Comparing minibinder variants against a tetratricopeptide repeat protein

The target is a tetratricopeptide repeat protein from Pseudoalteromonas.

Target sequence: MKYIYIGLLVLLFSGCSSSHLQQTEPKVNLVEIENRAEAAYLAGHLDMAEGLYRQLIKLKDSYPPAWFRLGNIYTRTNRLDAAISAYQRCIQLDVEHDKAWYNLAIARMRQATEVLIEAQKHLDENSAGKAQMDELFIQLMRLQTGKKD

Starting binder sequence: MTKEERKKKAKRLVGKALRGEWPLRSLSLFDAMSPEEKLKEAKELQKFVDEILEAFKKVDGFLVKKLRKAFEAAKDALDAAAEYLEEQIKEESQ

Computed backbone of the complex, before any changes:
Amino acid sequence: MKYIYIGLLVLLFSGCSSSHLQQTEPKVNLVEIENRAEAAYLAGHLDMAEGLYRQLIKLKDSYPPAWFRLGNIYTRTNRLDAAISAYQRCIQLDVEHDKAWYNLAIARMRQATEVLIEAQKHLDENSAGKAQMDELFIQLMRLQTGKKD
Amino acid sequence: MTKEERKKKAKRLVGKALRGEWPLRSLSLFDAMSPEEKLKEAKELQKFVDEILEAFKKVDGFLVKKLRKAFEAAKDALDAAAEYLEEQIKEESQ
Repeated sequence: MKYIYIGLLVLLFSGCSSSHLQQTEPKVNLVEIENRAEAAYLAGHLDMAEGLYRQLIKLKDSYPPAWFRLGNIYTRTNRLDAAISAYQRCIQLDVEHDKAWYNLAIARMRQATEVLIEAQKHLDENSAGKAQMDELFIQLMRLQTGKKD
Repeated sequence: MTKEERKKKAKRLVGKALRGEWPLRSLSLFDAMSPEEKLKEAKELQKFVDEILEAFKKVDGFLVKKLRKAFEAAKDALDAAAEYLEEQIKEESQ
């Protein structure tokens, strides 16, 4: 109620300059959208954060931080094709974005691992190729998880 | 380890991956690493991708072609990450 009341008072007092009240300032809207998106992301509300970051890129699509966050959201929700596309857009806009390059590599590794798992279902159980892939898969899982297993 | 034991372990690890227990370290843990630790991780991944690509030379079929393309794309991204990490380490050592 207090903030609605303050906003109404501003409108009443600023009648001659009401053009400011009708403006959707791109900078003000972008800052508010980004702040809400970051808060939602940090709180783990990934569906809300995604919607807000997608709104942000509609307003300013050449903004690497928004594409980077979308890539992270898509990765955390296991949408690897979308994650790869978002990281690639981030890198296209900022080629020295080291975190986006690394996260792109991780997303590609996850995608390749899923293909490897599917391929193991189609290989002959007794083939030398199957045995090699099983051993490499075990070694890959050990190194990526450390020695926890 | 016997062939049957490796098969059981592979199935268990596949189950972990499908549940989203990813084989790679978390993105937040990576941010806490030093550039040298990040580079070491990237190089270990490069080595494993190269071993996987070499193993696929001995396997034929449509799915092998898709696997090769996926791991080659992962290798390209790892190479880029390593390159920028090496530059960061060089700048910090000067």

All structures and binding outcomes here come from computed predictions, not measurements.

Problem: How does L13A/A74G, in binder helices 1 and 4, compare with the starting design?

Solution: It is a predicted loss. Originally L13 rests against target I138 and M141, and A74 against target R108 and M109; the candidate cannot be placed reliably. Both mutations remove nonpolar surface, and glycine can loosen a helix, so either could be responsible.

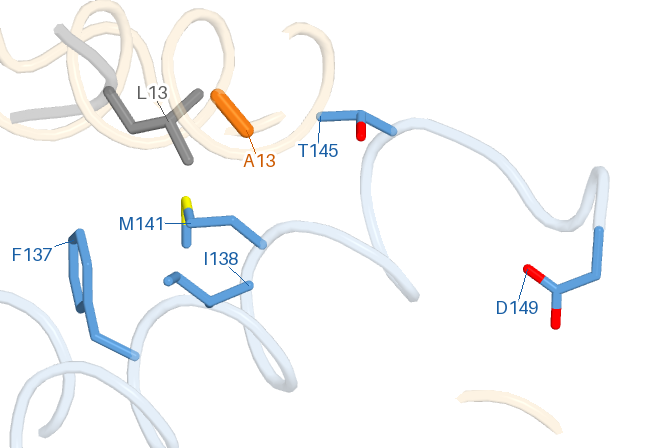
L13A near target F137, I138 and M141, with the old side chain gray, the new one orange and target residues blue. Here and below, any dashes link polar atoms that lie close in one sampled model; the text counts only contacts that most of the models share.

Problem: What does the loop mutation L24N do to the starting design?

Solution: It is computed to be unfavorable. L24 has no steady target partner, yet the binding mode becomes uncertain with polar asparagine. The contacts do not explain this.

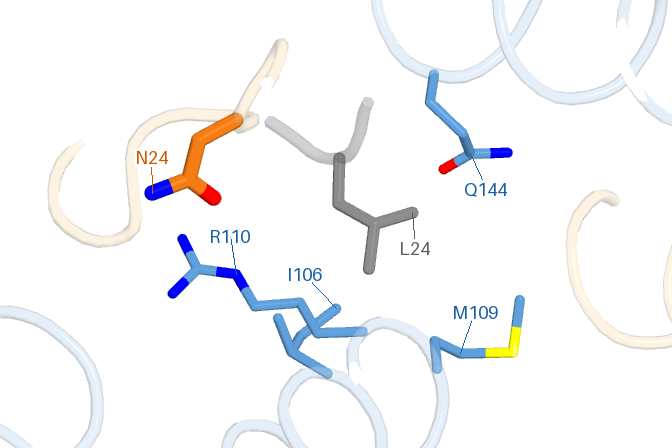
L24N laid onto the earlier pose, near target I106, M109, R110 and Q144.

Problem: How does P23D/L78R, in that loop and helix 4, fare?

Solution: The result is a predicted loss. P23 touches target Q144 and L78 touches target A105, whereas the candidate has no dependable pose. Burying either new charge may be costly.

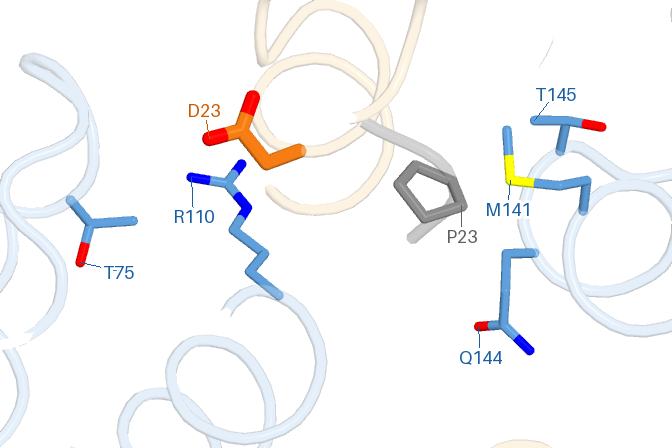
P23D laid onto the earlier pose, near target R110, M141 and Q144.

Problem: What follows from E51G/A74G, in helices 3 and 4?

Solution: The pair is computed to be unfavorable, so the starting design stays. E51 has no consistent contact, while A74 meets target R108 and M109. The candidate's placement is unclear, perhaps because glycine destabilizes the helices. A74G recurs here but is not tested alone.

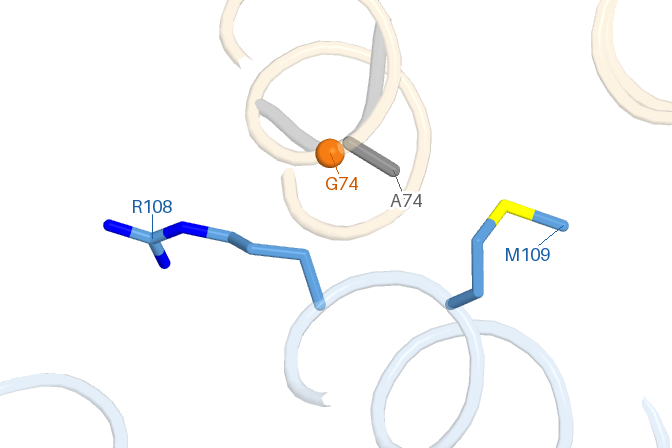
A74G laid onto the earlier pose, beside target R108 and M109.

Problem: What is the effect of L63A, early in helix 4?

Solution: It brings a predicted gain and becomes the best design so far. Leucine touches target A119 and H122; alanine has no steady partner. Among other changes, binder K38, F48 and A70 pick up target Y102, L136 and V115, respectively, while binder L27 loses target N103. Less bulk may let the helices settle differently.

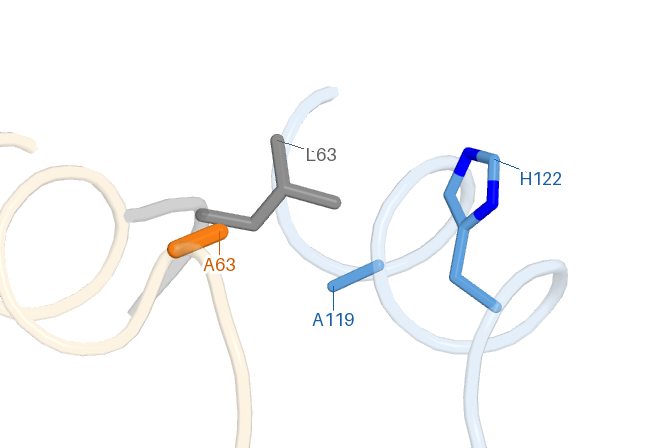
L63A beside target A119 and H122.

Problem: With L63A in place, how does the neighboring F62E fare?

Solution: It is a large predicted loss. F62 makes no lasting target contact, yet glutamate leaves the complex poorly defined. The ring might support the binder's own fold.

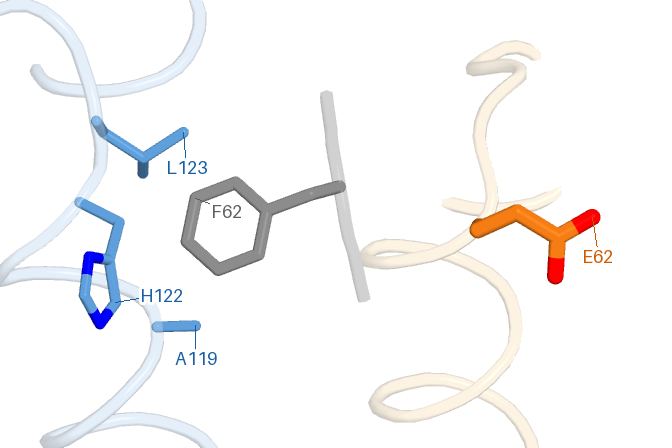
F62E laid onto the earlier pose, near target A119, H122 and L123.

Problem: What about F62Y at the same position?

Solution: This is computed to be strongly unfavorable, again without a reliable pose. Tyrosine keeps the ring and adds only a hydroxyl. Together the two candidates suggest that this position tolerates polarity poorly, though target contacts offer no reason.

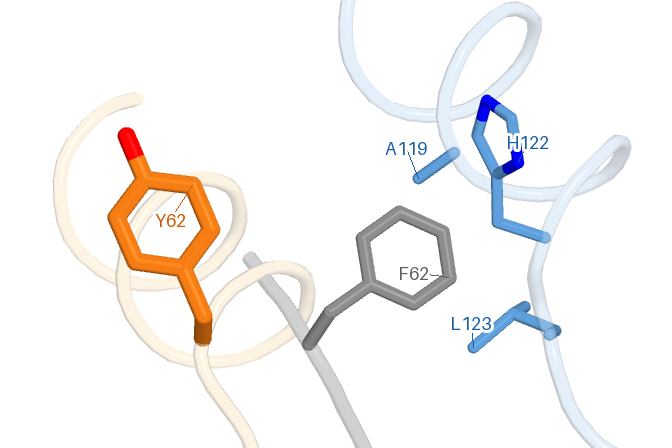
F62Y near target A119, H122 and L123.

Problem: How does P23K/A70V, in the loop and helix 4, compare with the best design so far?

Solution: A large loss is predicted. Beforehand, P23 lies against target M141 and T145, and A70 against target A112 and V115; afterward the contacts are uncertain. Lysine may relax the loop, or branched valine may crowd a close fit between helices.

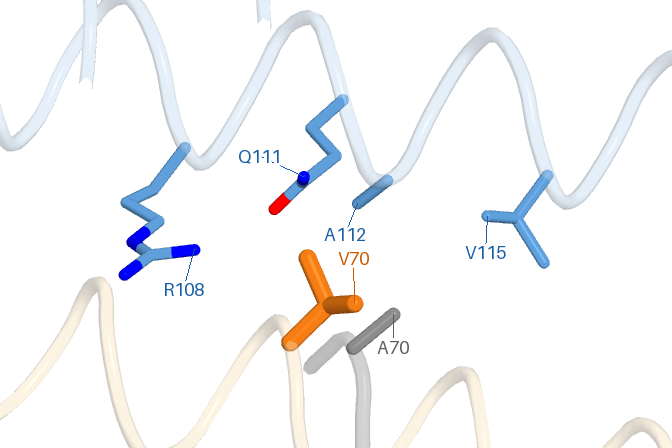
A70V among target R108, Q111, A112 and V115.

Problem: What does K11R/A17F do in helix 1?

Solution: It is computed to be highly unfavorable. K11 forms a salt bridge with target E125, and A17 grazes target I117 and F137. The candidate has no trustworthy placement. Since arginine keeps the charge, phenylalanine's bulk is a plausible cause, but neither mutation is isolated.

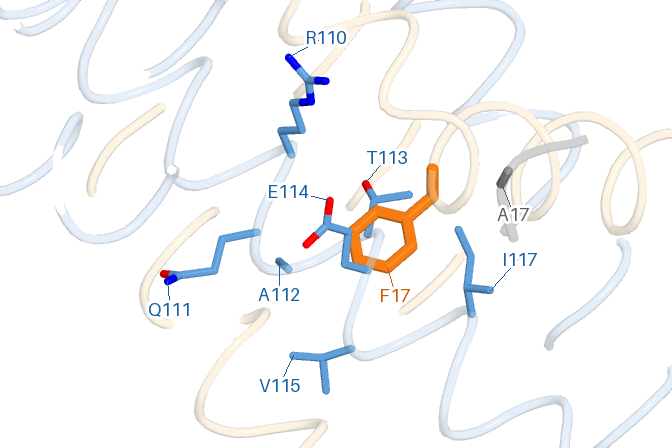
A17F laid onto the earlier pose, near target T113, E114 and I117.

Problem: What is the effect of I52V, in helix 3?

Solution: A predicted gain makes L63A/I52V the best design so far. Valine, one carbon smaller, keeps isoleucine's hydrophobic contact with target L136, while binder A81 loses target W101. The fit may be easier, though no new contact accounts for it.

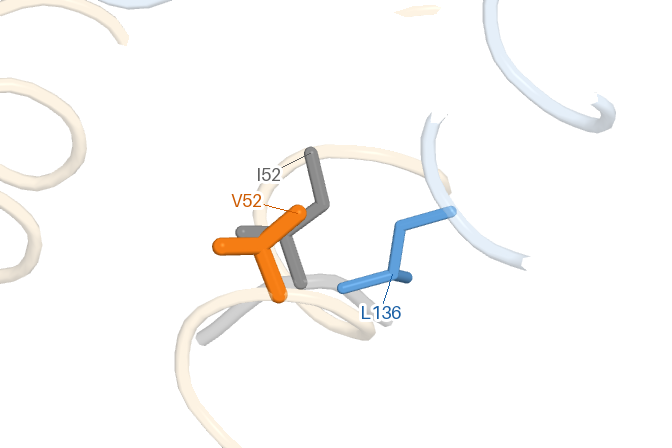
I52V beside target L136.

Problem: On that background, how does L45S in helix 3 fare?

Solution: It produces a large predicted loss. L45 nestles against target M109 and L143, and with serine the pose is unresolved. A short polar side chain probably cannot cover this hydrophobic patch.

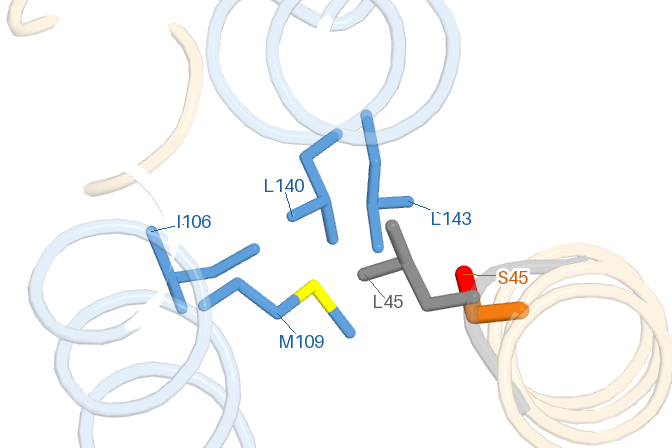
L45S near target I106, M109, L140 and L143.

Problem: What happens with F71M, in helix 4?

Solution: It is computed to be neutral and is not kept. Methionine meets target A112 and L116 just as phenylalanine does, and contacts appear elsewhere, including binder F48 with target L116. A flexible hydrophobic chain apparently serves about as well as the ring.

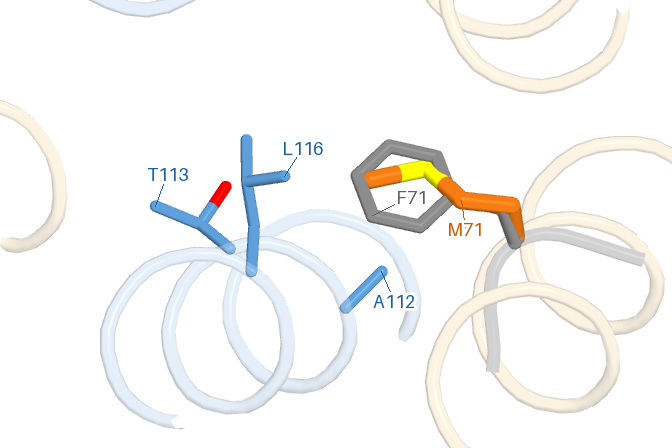
F71M near target A112, T113 and L116.

Problem: How does F30L, in helix 2, compare?

Solution: Little change is predicted, so F30 stays. Its ring contacts target Y102 and I106, whereas leucine only brushes Y102. New contacts from binder L24 and L27 to target R110 and R76 may compensate.

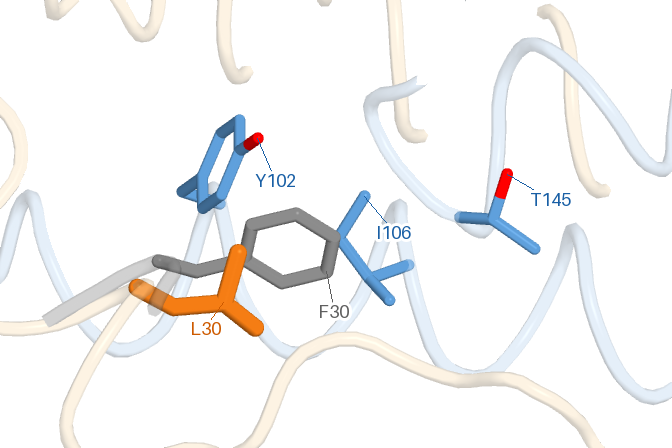
F30L near target Y102, I106 and T145.

Problem: What follows from L27R/A74L, in the loop and helix 4?

Solution: The pair is computed to be strongly unfavorable. L27 sits against target N72 and T75, and A74 against target R108 and M109; the candidate's contacts cannot be assigned. Leucine may be too large between the helices, or arginine may suit its site poorly.

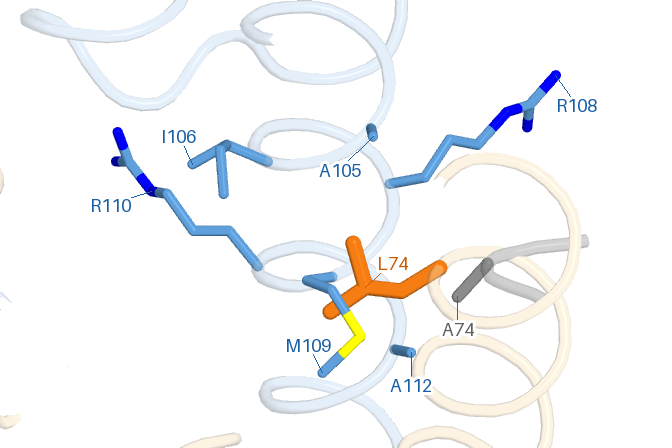
A74L laid onto the earlier pose, near target A105, R108 and M109.

Problem: What does the charge reversal E44K do in helix 3?

Solution: Predicted binding is about the same, and E44 remains. Glutamate leans on target L143, which lysine hardly reaches, and binder L13 and L18 lose target I138 and I117. With no salt bridge to the target at stake, charge may matter little here.

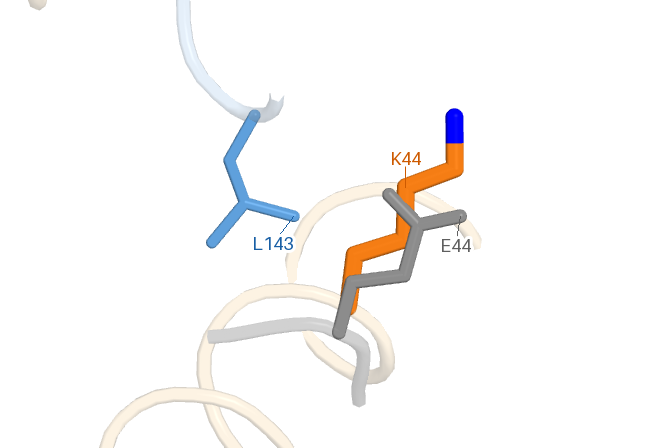
E44K beside target L143.

Problem: How does L45G, in helix 3, fare?

Solution: The predicted loss is large. Glycine removes the side chain that meets target M109 and L143, and no convincing pose remains. Alongside L45S, this suggests a need for hydrophobic bulk.

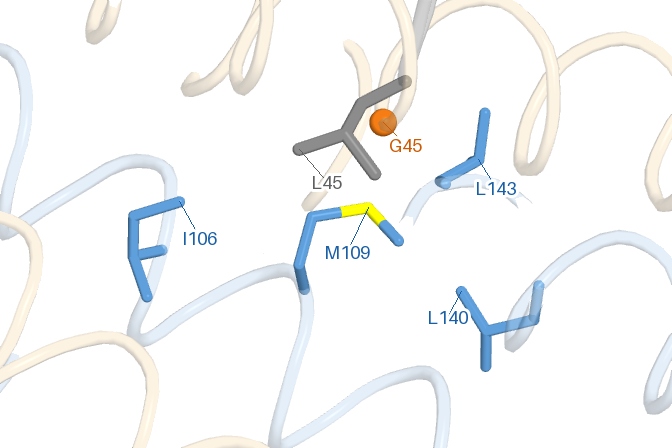
L45G laid onto the earlier pose, near target M109, L140 and L143.

Problem: What is the effect of Q88L, late in helix 4?

Solution: It is computed to be roughly neutral and is set aside. Glutamine hydrogen-bonds to target D98, while leucine only skims it; binder A10 and L13 also lose contacts. That hydrogen bond seems dispensable.

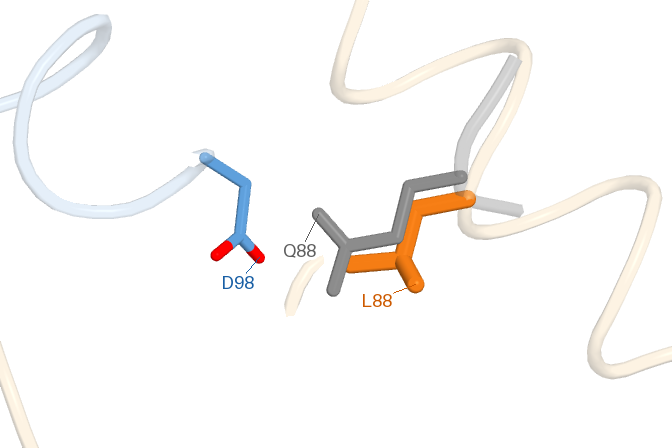
Q88L beside target D98.

Problem: How does L67A/L85V, both in helix 4, compare with the best design so far?

Solution: It gives a large predicted gain, and both mutations are kept. L67 contacts target V115 and L116, whereas A67 meets A112 and L116. L85 grazes target Y102, whereas V85 rests against target D98. The binder shifts: its W22, P23 and L27 gain target Q144, M109 and N103, respectively, while its K38 and F48 give up some contacts. Smaller side chains may allow closer seating, but neither mutation can be credited alone.

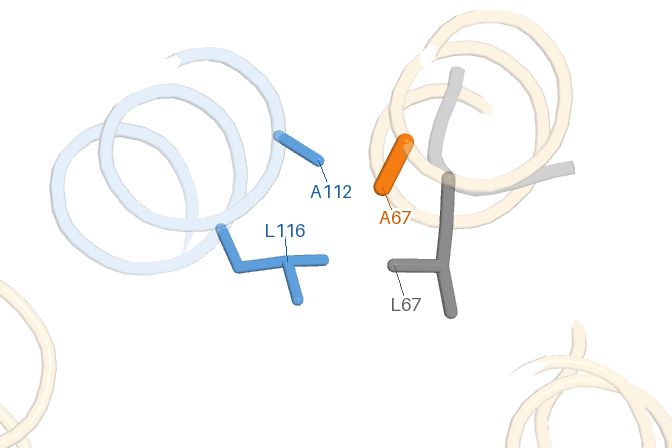
L67A beside target A112 and L116, with the old binder laid onto the new pose.

The best design overall carries I52V/L63A/L67A/L85V, a large predicted gain over the start with a confidently modelled interface.

Final binder sequence: MTKEERKKKAKRLVGKALRGEWPLRSLSLFDAMSPEEKLKEAKELQKFVDEVLEAFKKVDGFAVKKARKAFEAAKDALDAAAEYVEEQIKEESQ

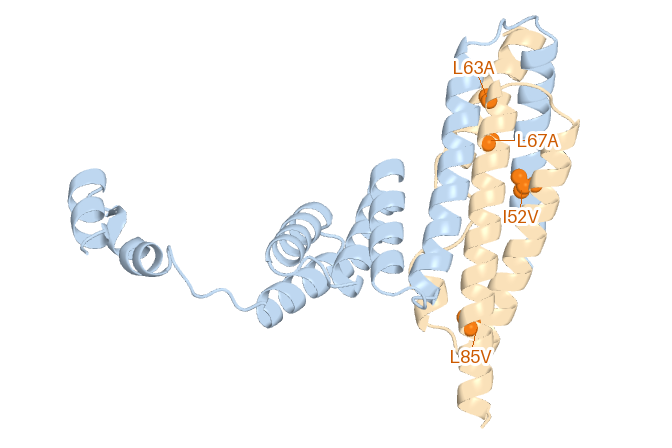
The final complex, with the target pale blue, the binder pale orange and side chains that differ from the start as orange spheres.

The predictions favor a binder whose helix 4 presents small side chains to the target. Alanines at 67, 70, 73, 74, 77, 80 and 81 follow the target helix from W101 to L116, accompanied by larger hydrophobic residues at 71 (phenylalanine or methionine) and 78. Alanine is also favored at 63, as is valine at 85 when paired with A67.

On binder helix 3, they favor leucine at 45 and valine at 52, which join F48 and F56 in covering target M109, L116, L136, L140 and L143. Binder W22, P23 and L27 add loop contacts, while binder D31 and K38 form modelled salt bridges with target K99 and D98.

The predictions argue against serine or glycine at binder position 45, asparagine at 24 and polar groups at 62. More tentatively, because the evidence comes from paired mutations, they disfavor helical glycines, extra bulk at 17, 70 or 74, and new charges at 23, 27 or 78.